# Nanobody mutations at the surface of a SpoVT/AbrB family transcription regulator

The target is a SpoVT/AbrB family transcription regulator, possibly a single domain of it.

Target sequence: MEESNMAEEVLLRFHAKISSGGRITLPETSRKYLKLKNGDFVKIRVKKVKFDESKLTIRRISEAVVYGKVASRGQITIPKHIMQALGLREGDIVEVDLLEFSYAPS

Starting nanobody: QVQLVESGGGLVQAGGSLRLSCAASGSIPFINAMGWYRQAPGKERELVAAIISNLLTYYADSVKGRFTISRDNAKNTVYLQMNSLKPEDTAVYYCNFLVLLRGNSRGDDERYWGKGTPVTVSS

Every structure and effect described here is a computed prediction, and binding was never measured.

## The strand bearing target Arg13 and His15, and its surroundings

Ile51Val/Leu100Glu, numbered sequentially along the nanobody, is expected to enhance affinity over the starting design. Neither residue at position 51 makes steady contact. In CDR3, Leu100 packs against target Val10 and Arg13, whereas Glu100 only grazes Arg13. Binder Phe30 now packs against both, and binder Asn54 gains a hydrogen bond to the target's His15 backbone, although binder Asp109 loses its salt bridge to Arg13. An acid may suit this basic neighbourhood, but neither mutation can be credited alone. The pair becomes the incumbent, the best design so far.

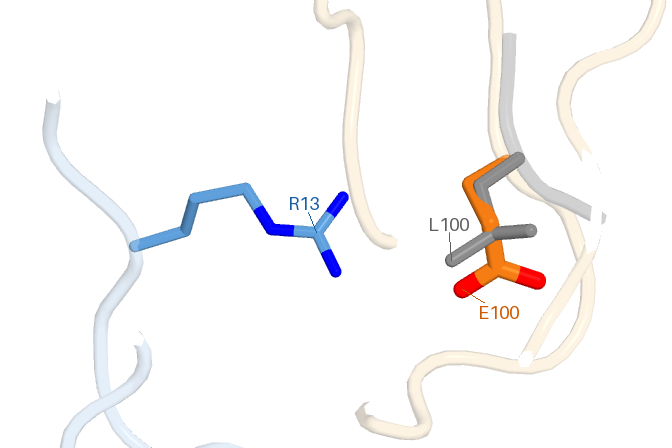
Leu100Glu beside target Arg13, with the old binder overlaid on the new pose, the old side chain gray, the new one orange and the target blue. Throughout, dashed lines are the polar contacts of just the one model drawn; the description keeps to bonds found in a majority of the models.

Ser53Phe, in CDR2, ranks worse than the incumbent. Serine packs against target His15 and hydrogen-bonds to it. Phenylalanine keeps the packing and reaches target Val49, Phe51 and Ile58, but that hydrogen bond disappears, as does the one from binder Asn54. The added hydrophobic contact apparently fails to repay the lost polar bonds.

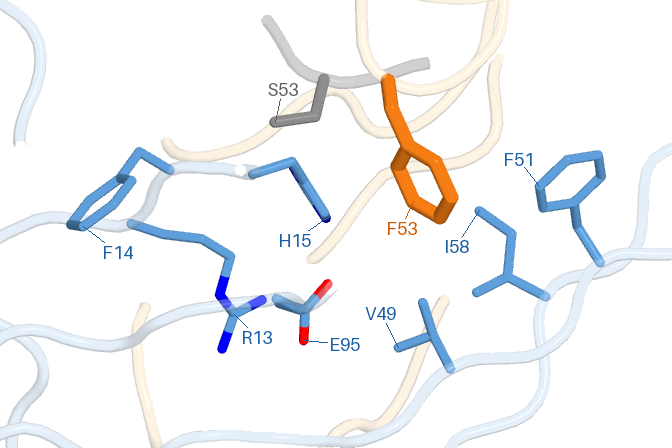
Ser53Phe among target His15, Val49, Phe51 and Ile58.

Gly35Ile/Leu98Phe scores far below the incumbent. Binder Gly35 lightly touches target Leu56, and binder Leu98 packs against target Ile58. The variant cannot be placed reliably on the target, so crowding by either larger side chain remains a conjecture.

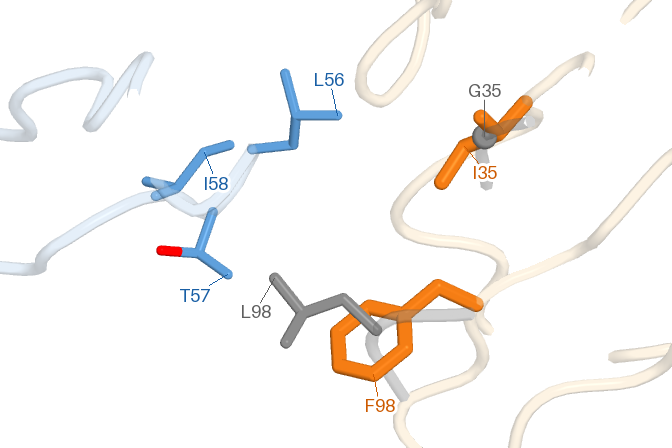
Gly35Ile and Leu98Phe near target Leu56, Thr57 and Ile58.

Glu100Asp ranks about level with the incumbent and is not retained. The shorter acid turns a glancing contact with target Arg13 into a salt bridge, and binder Asn104 gains a backbone hydrogen bond to the same arginine. These contacts do not explain the lack of improvement.

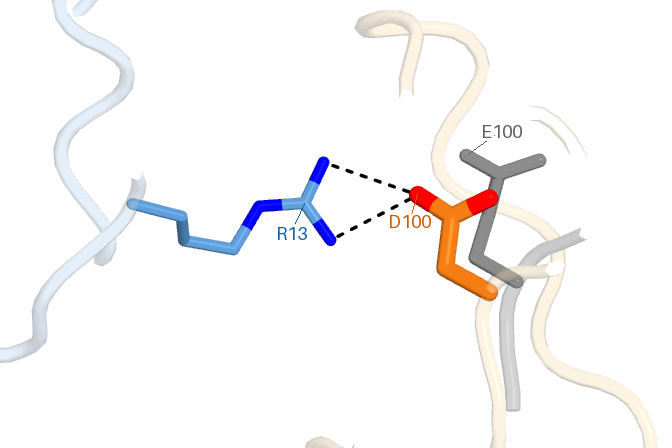
Glu100Asp beside target Arg13.

## The target's N-terminal segment and Ile58

Asn96Thr/Ser105Thr is predicted to boost binding. Binder position 96 only brushes target Leu56, before and after. In CDR3, Ser105 pairs its backbone with that of target Glu8 and hydrogen-bonds to target Arg45, Lys47 and Asp97. Thr105 gives up the latter bonds but keeps the pairing and its packing on Arg45, while adding packing and a further hydrogen bond at Glu8. Threonine retains a hydroxyl and favours an extended backbone, which may help the loop lie along the target, though its contribution is not isolated. Both mutations are carried forward.

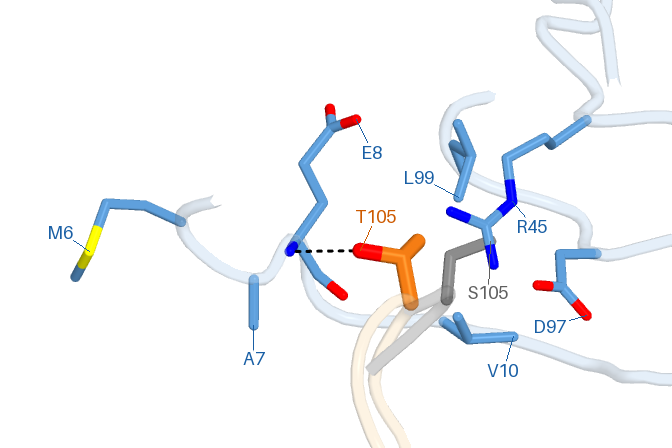
Ser105Thr near target Glu8, Arg45 and Asp97.

Phe30Tyr, in CDR1, is expected to reduce affinity sharply. Phenylalanine packs against target Val10, Leu12 and Arg13. Tyrosine hydrogen-bonds to the Val10 backbone but leaves Leu12. CDR3 meanwhile loses the backbone pairing of Gly103 with target Val10 and of Thr105 with target Glu8, suggesting that a modest change here can unseat the neighbouring loop.

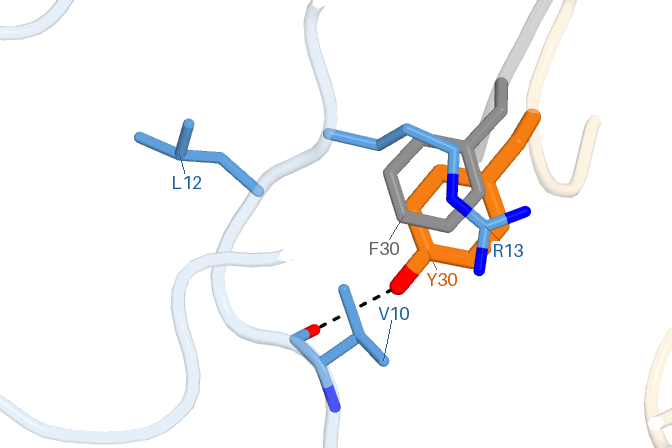
Phe30Tyr beside target Val10, Leu12 and Arg13.

Phe30Ile/Thr105Leu ranks worse than the incumbent. Ile30 packs only against target Arg13, while Leu105 forfeits the contacts with target Glu8 and Arg45 and merely skims target Met6. The pairing of binder Gly103 with target Val10 is again lost. Removing either the ring or the hydroxyl could loosen the hold on this segment.

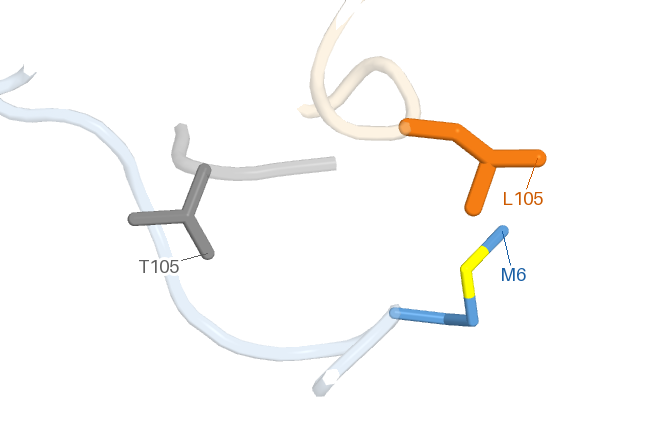
Thr105Leu near target Met6, with the old binder overlaid on the new pose.

Asn32Lys/Leu98Glu scores far below the incumbent and yields no dependable model of the complex. Both original side chains pack against target Ile58, where charged replacements would plausibly be costly to bury. Both variants that alter Leu98 fare badly, but each carries another mutation.

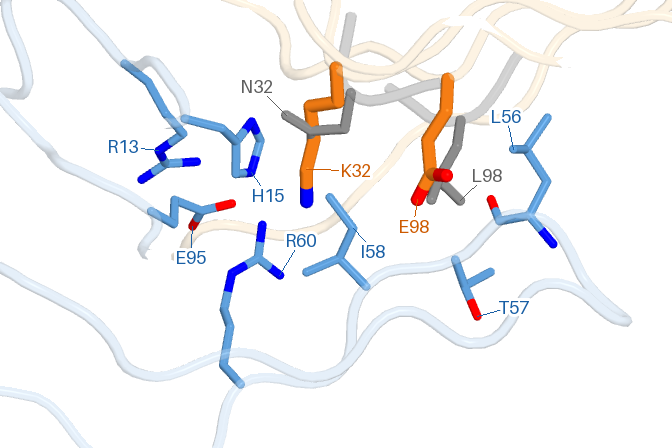
Asn32Lys and Leu98Glu near target Arg13, Ile58 and Arg60.

## The hydrophobic patch and the basic residues nearby

Ser53Tyr is predicted to diminish binding greatly. Like phenylalanine, tyrosine sacrifices the hydrogen bond to target His15 and reaches target Val49 and Ile58, here also touching Ile93. Binder Glu100 gains a salt bridge to target Arg60 but approaches the like charge of target Glu95, and CDR3 loses its backbone pairing with target Glu8 and Val10. Both aromatic variants suggest that position 53 needs a small hydrogen-bonding residue.

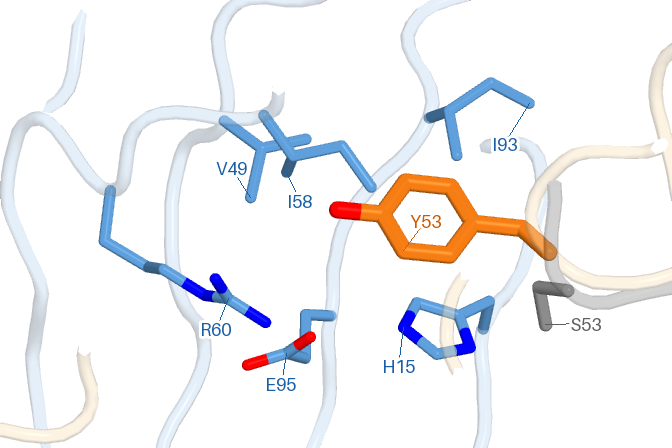
Ser53Tyr among target His15, Val49, Ile58 and Ile93.

Ala33Met/Ala50Met ranks worse than the incumbent. Both alanines pack against target Leu56. The methionines do too, and Met33 extends to target Phe51, Thr57 and Ile58. However, binder Ile52 loses target Glu53 and Leu56, and binder Leu98 loses target Ile58. The extra bulk seems to displace existing packing.

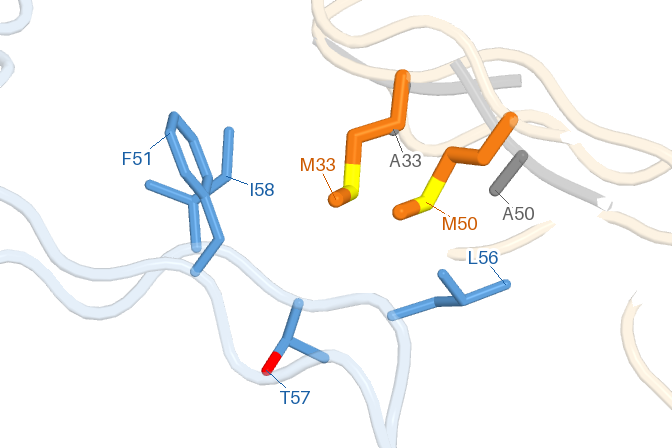
Ala33Met and Ala50Met near target Phe51, Leu56, Thr57 and Ile58.

Thr105Arg/Asp109Ser is expected to reduce affinity substantially, and its placement is too uncertain to assign contacts. It removes the threonine lying against target Glu8 and Arg45, along with the aspartate that forms a salt bridge with target Arg60. Either loss could matter, as could a new positive charge near Arg45.

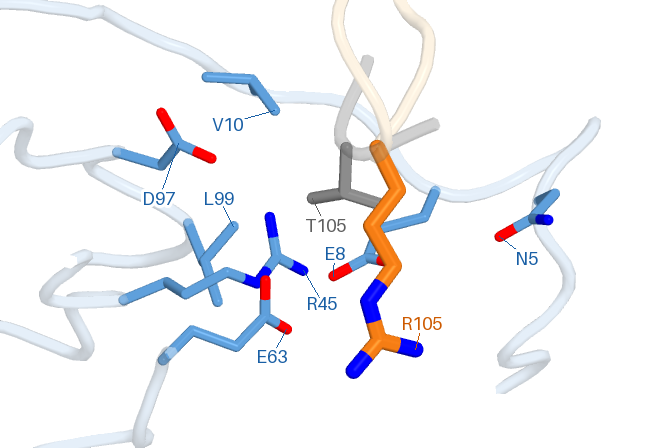
Thr105Arg near target Glu8, Arg45 and Asp97.

## CDR2 packing and the acidic residues of CDR3

Leu56Lys/Glu100Tyr scores below the incumbent. The binder's Leu56 packs against target Phe51 and Ile93, and lysine exchanges this for a salt bridge with target Glu53. Tyr100 packs against target Arg13 but offers no complementary charge, while binder Phe30 and Gly103 lose target Val10. The new salt bridge probably does not compensate for the lost packing, though the two mutations cannot be separated.

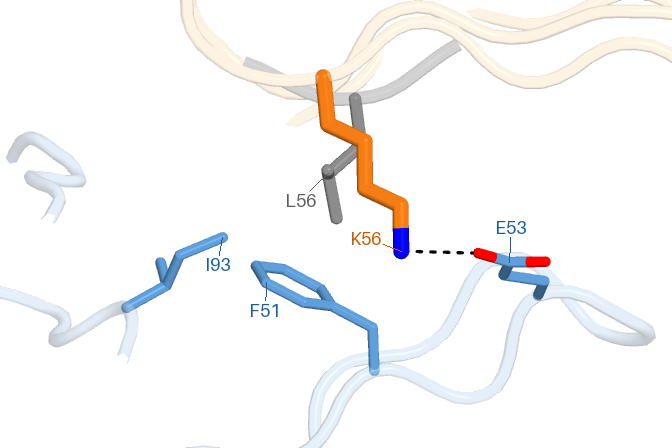
Leu56Lys near target Phe51, Glu53 and Ile93.

Leu55Arg/Asp109Glu ranks far worse than the incumbent, with no trustworthy binding geometry. Binder Leu55 normally rests against target His15, Ala16 and Ile93, a largely nonpolar site that probably accommodates arginine poorly. Glu109 preserves the charge that pairs with target Arg60, but lengthens its reach, with unknown effect.

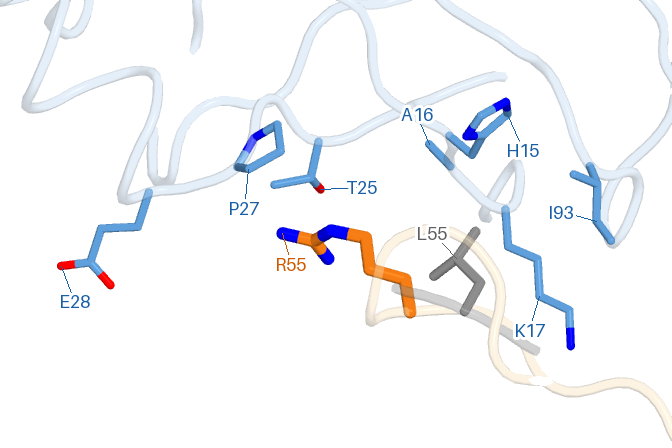
Leu55Arg near target His15, Ala16, Lys17 and Ile93.

Leu55His is predicted to diminish binding severely, and again the complex cannot be modelled with confidence. This single mutation shows that replacing Leu55 can suffice for a large predicted loss. Both substitutions tried here are more polar, consistent with a need for aliphatic packing against target Ala16 and Ile93.

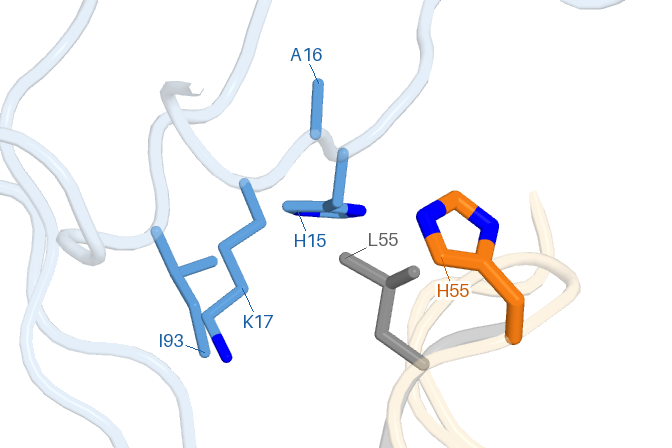
Leu55His near target His15, Ala16, Lys17 and Ile93.

Ile52Leu scores below the incumbent. Binder Ile52 packs against target Phe51, Glu53 and Leu56, whereas leucine keeps Phe51 and trades the others for Ile58. Binder Thr105 also loses its hydrogen bonds to target Glu8. Because the side chains are isomers, the position of the branch probably matters more than hydrophobicity alone.

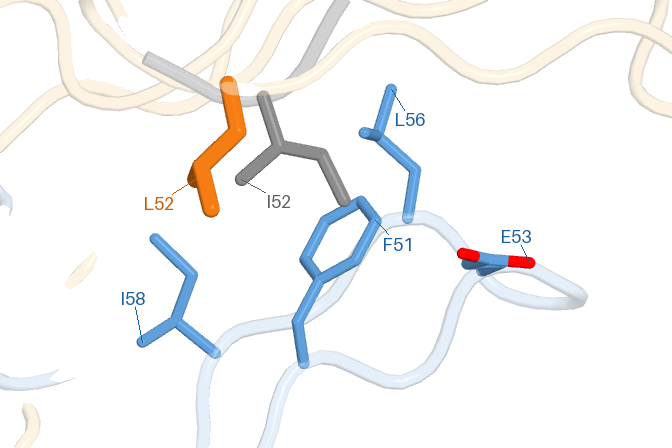
Ile52Leu among target Phe51, Glu53, Leu56 and Ile58.

Glu100Asp, now made alongside Thr96 and Thr105, is expected to enhance affinity and is retained. Aspartate again replaces a slight contact with a salt bridge to target Arg13. Framework Tyr37 gains a hydrogen bond to the target's Lys55 backbone, while binder Asn32 and Ile52 lose target Ile58 and Glu53, respectively. Since the same salt bridge brought no gain earlier, the benefit may depend on the threonines or partly reflect variation between predictions.

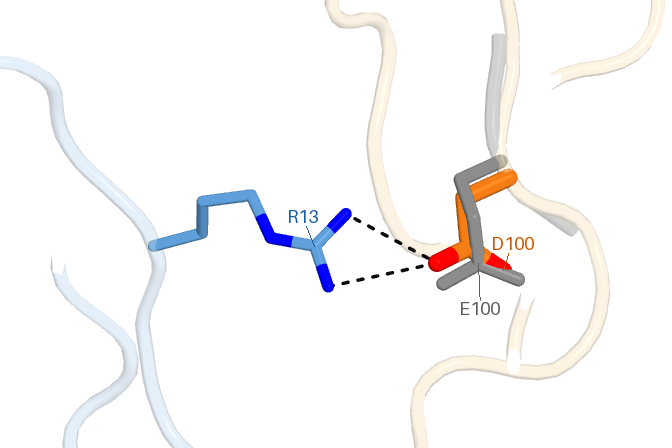
Glu100Asp beside target Arg13.

## The interface as a whole

The best design overall carries Ile51Val/Asn96Thr/Leu100Asp/Ser105Thr. It ranks far better than the starting nanobody, although its interface is predicted with only moderate confidence.

Final nanobody: QVQLVESGGGLVQAGGSLRLSCAASGSIPFINAMGWYRQAPGKERELVAAVISNLLTYYADSVKGRFTISRDNAKNTVYLQMNSLKPEDTAVYYCTFLVDLRGNTRGDDERYWGKGTPVTVSS

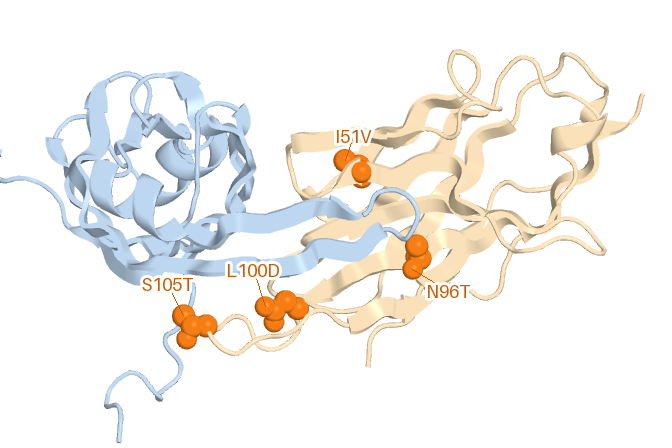
The final complex, with the target pale blue, the binder pale orange and side chains that differ from the start as orange spheres.

The predictions favour a binder that lays CDR3 along the target's N-terminal segment, with Gly103 and a small hydroxyl-bearing residue at 105, here threonine, pairing with the backbone of target Val10 and Glu8. Binder Phe30 packs alongside, and aspartates at binder positions 100 and 109 meet target Arg13 and Arg60. Against the target's hydrophobic residues, they favour closely fitted aliphatic side chains on the binder: Ile52 on Phe51 and Leu56, Leu55 on Ala16 and Ile93, Leu56 on Phe51 and Ile93, and Leu98 on Ile58. Binder Ser53 and Asn54 supply hydrogen bonds to target His15.

The clearest changes to avoid, each tested alone, are aromatic residues at binder position 53, tyrosine at 30, histidine at 55 and leucine at 52. Paired mutations argue more tentatively against bulk at 33, 35, 50 and 98, and against charge at 32, 55, 56 and 98. In these models, a new contact seldom pays when it disturbs the existing packing or the backbone pairing of CDR3.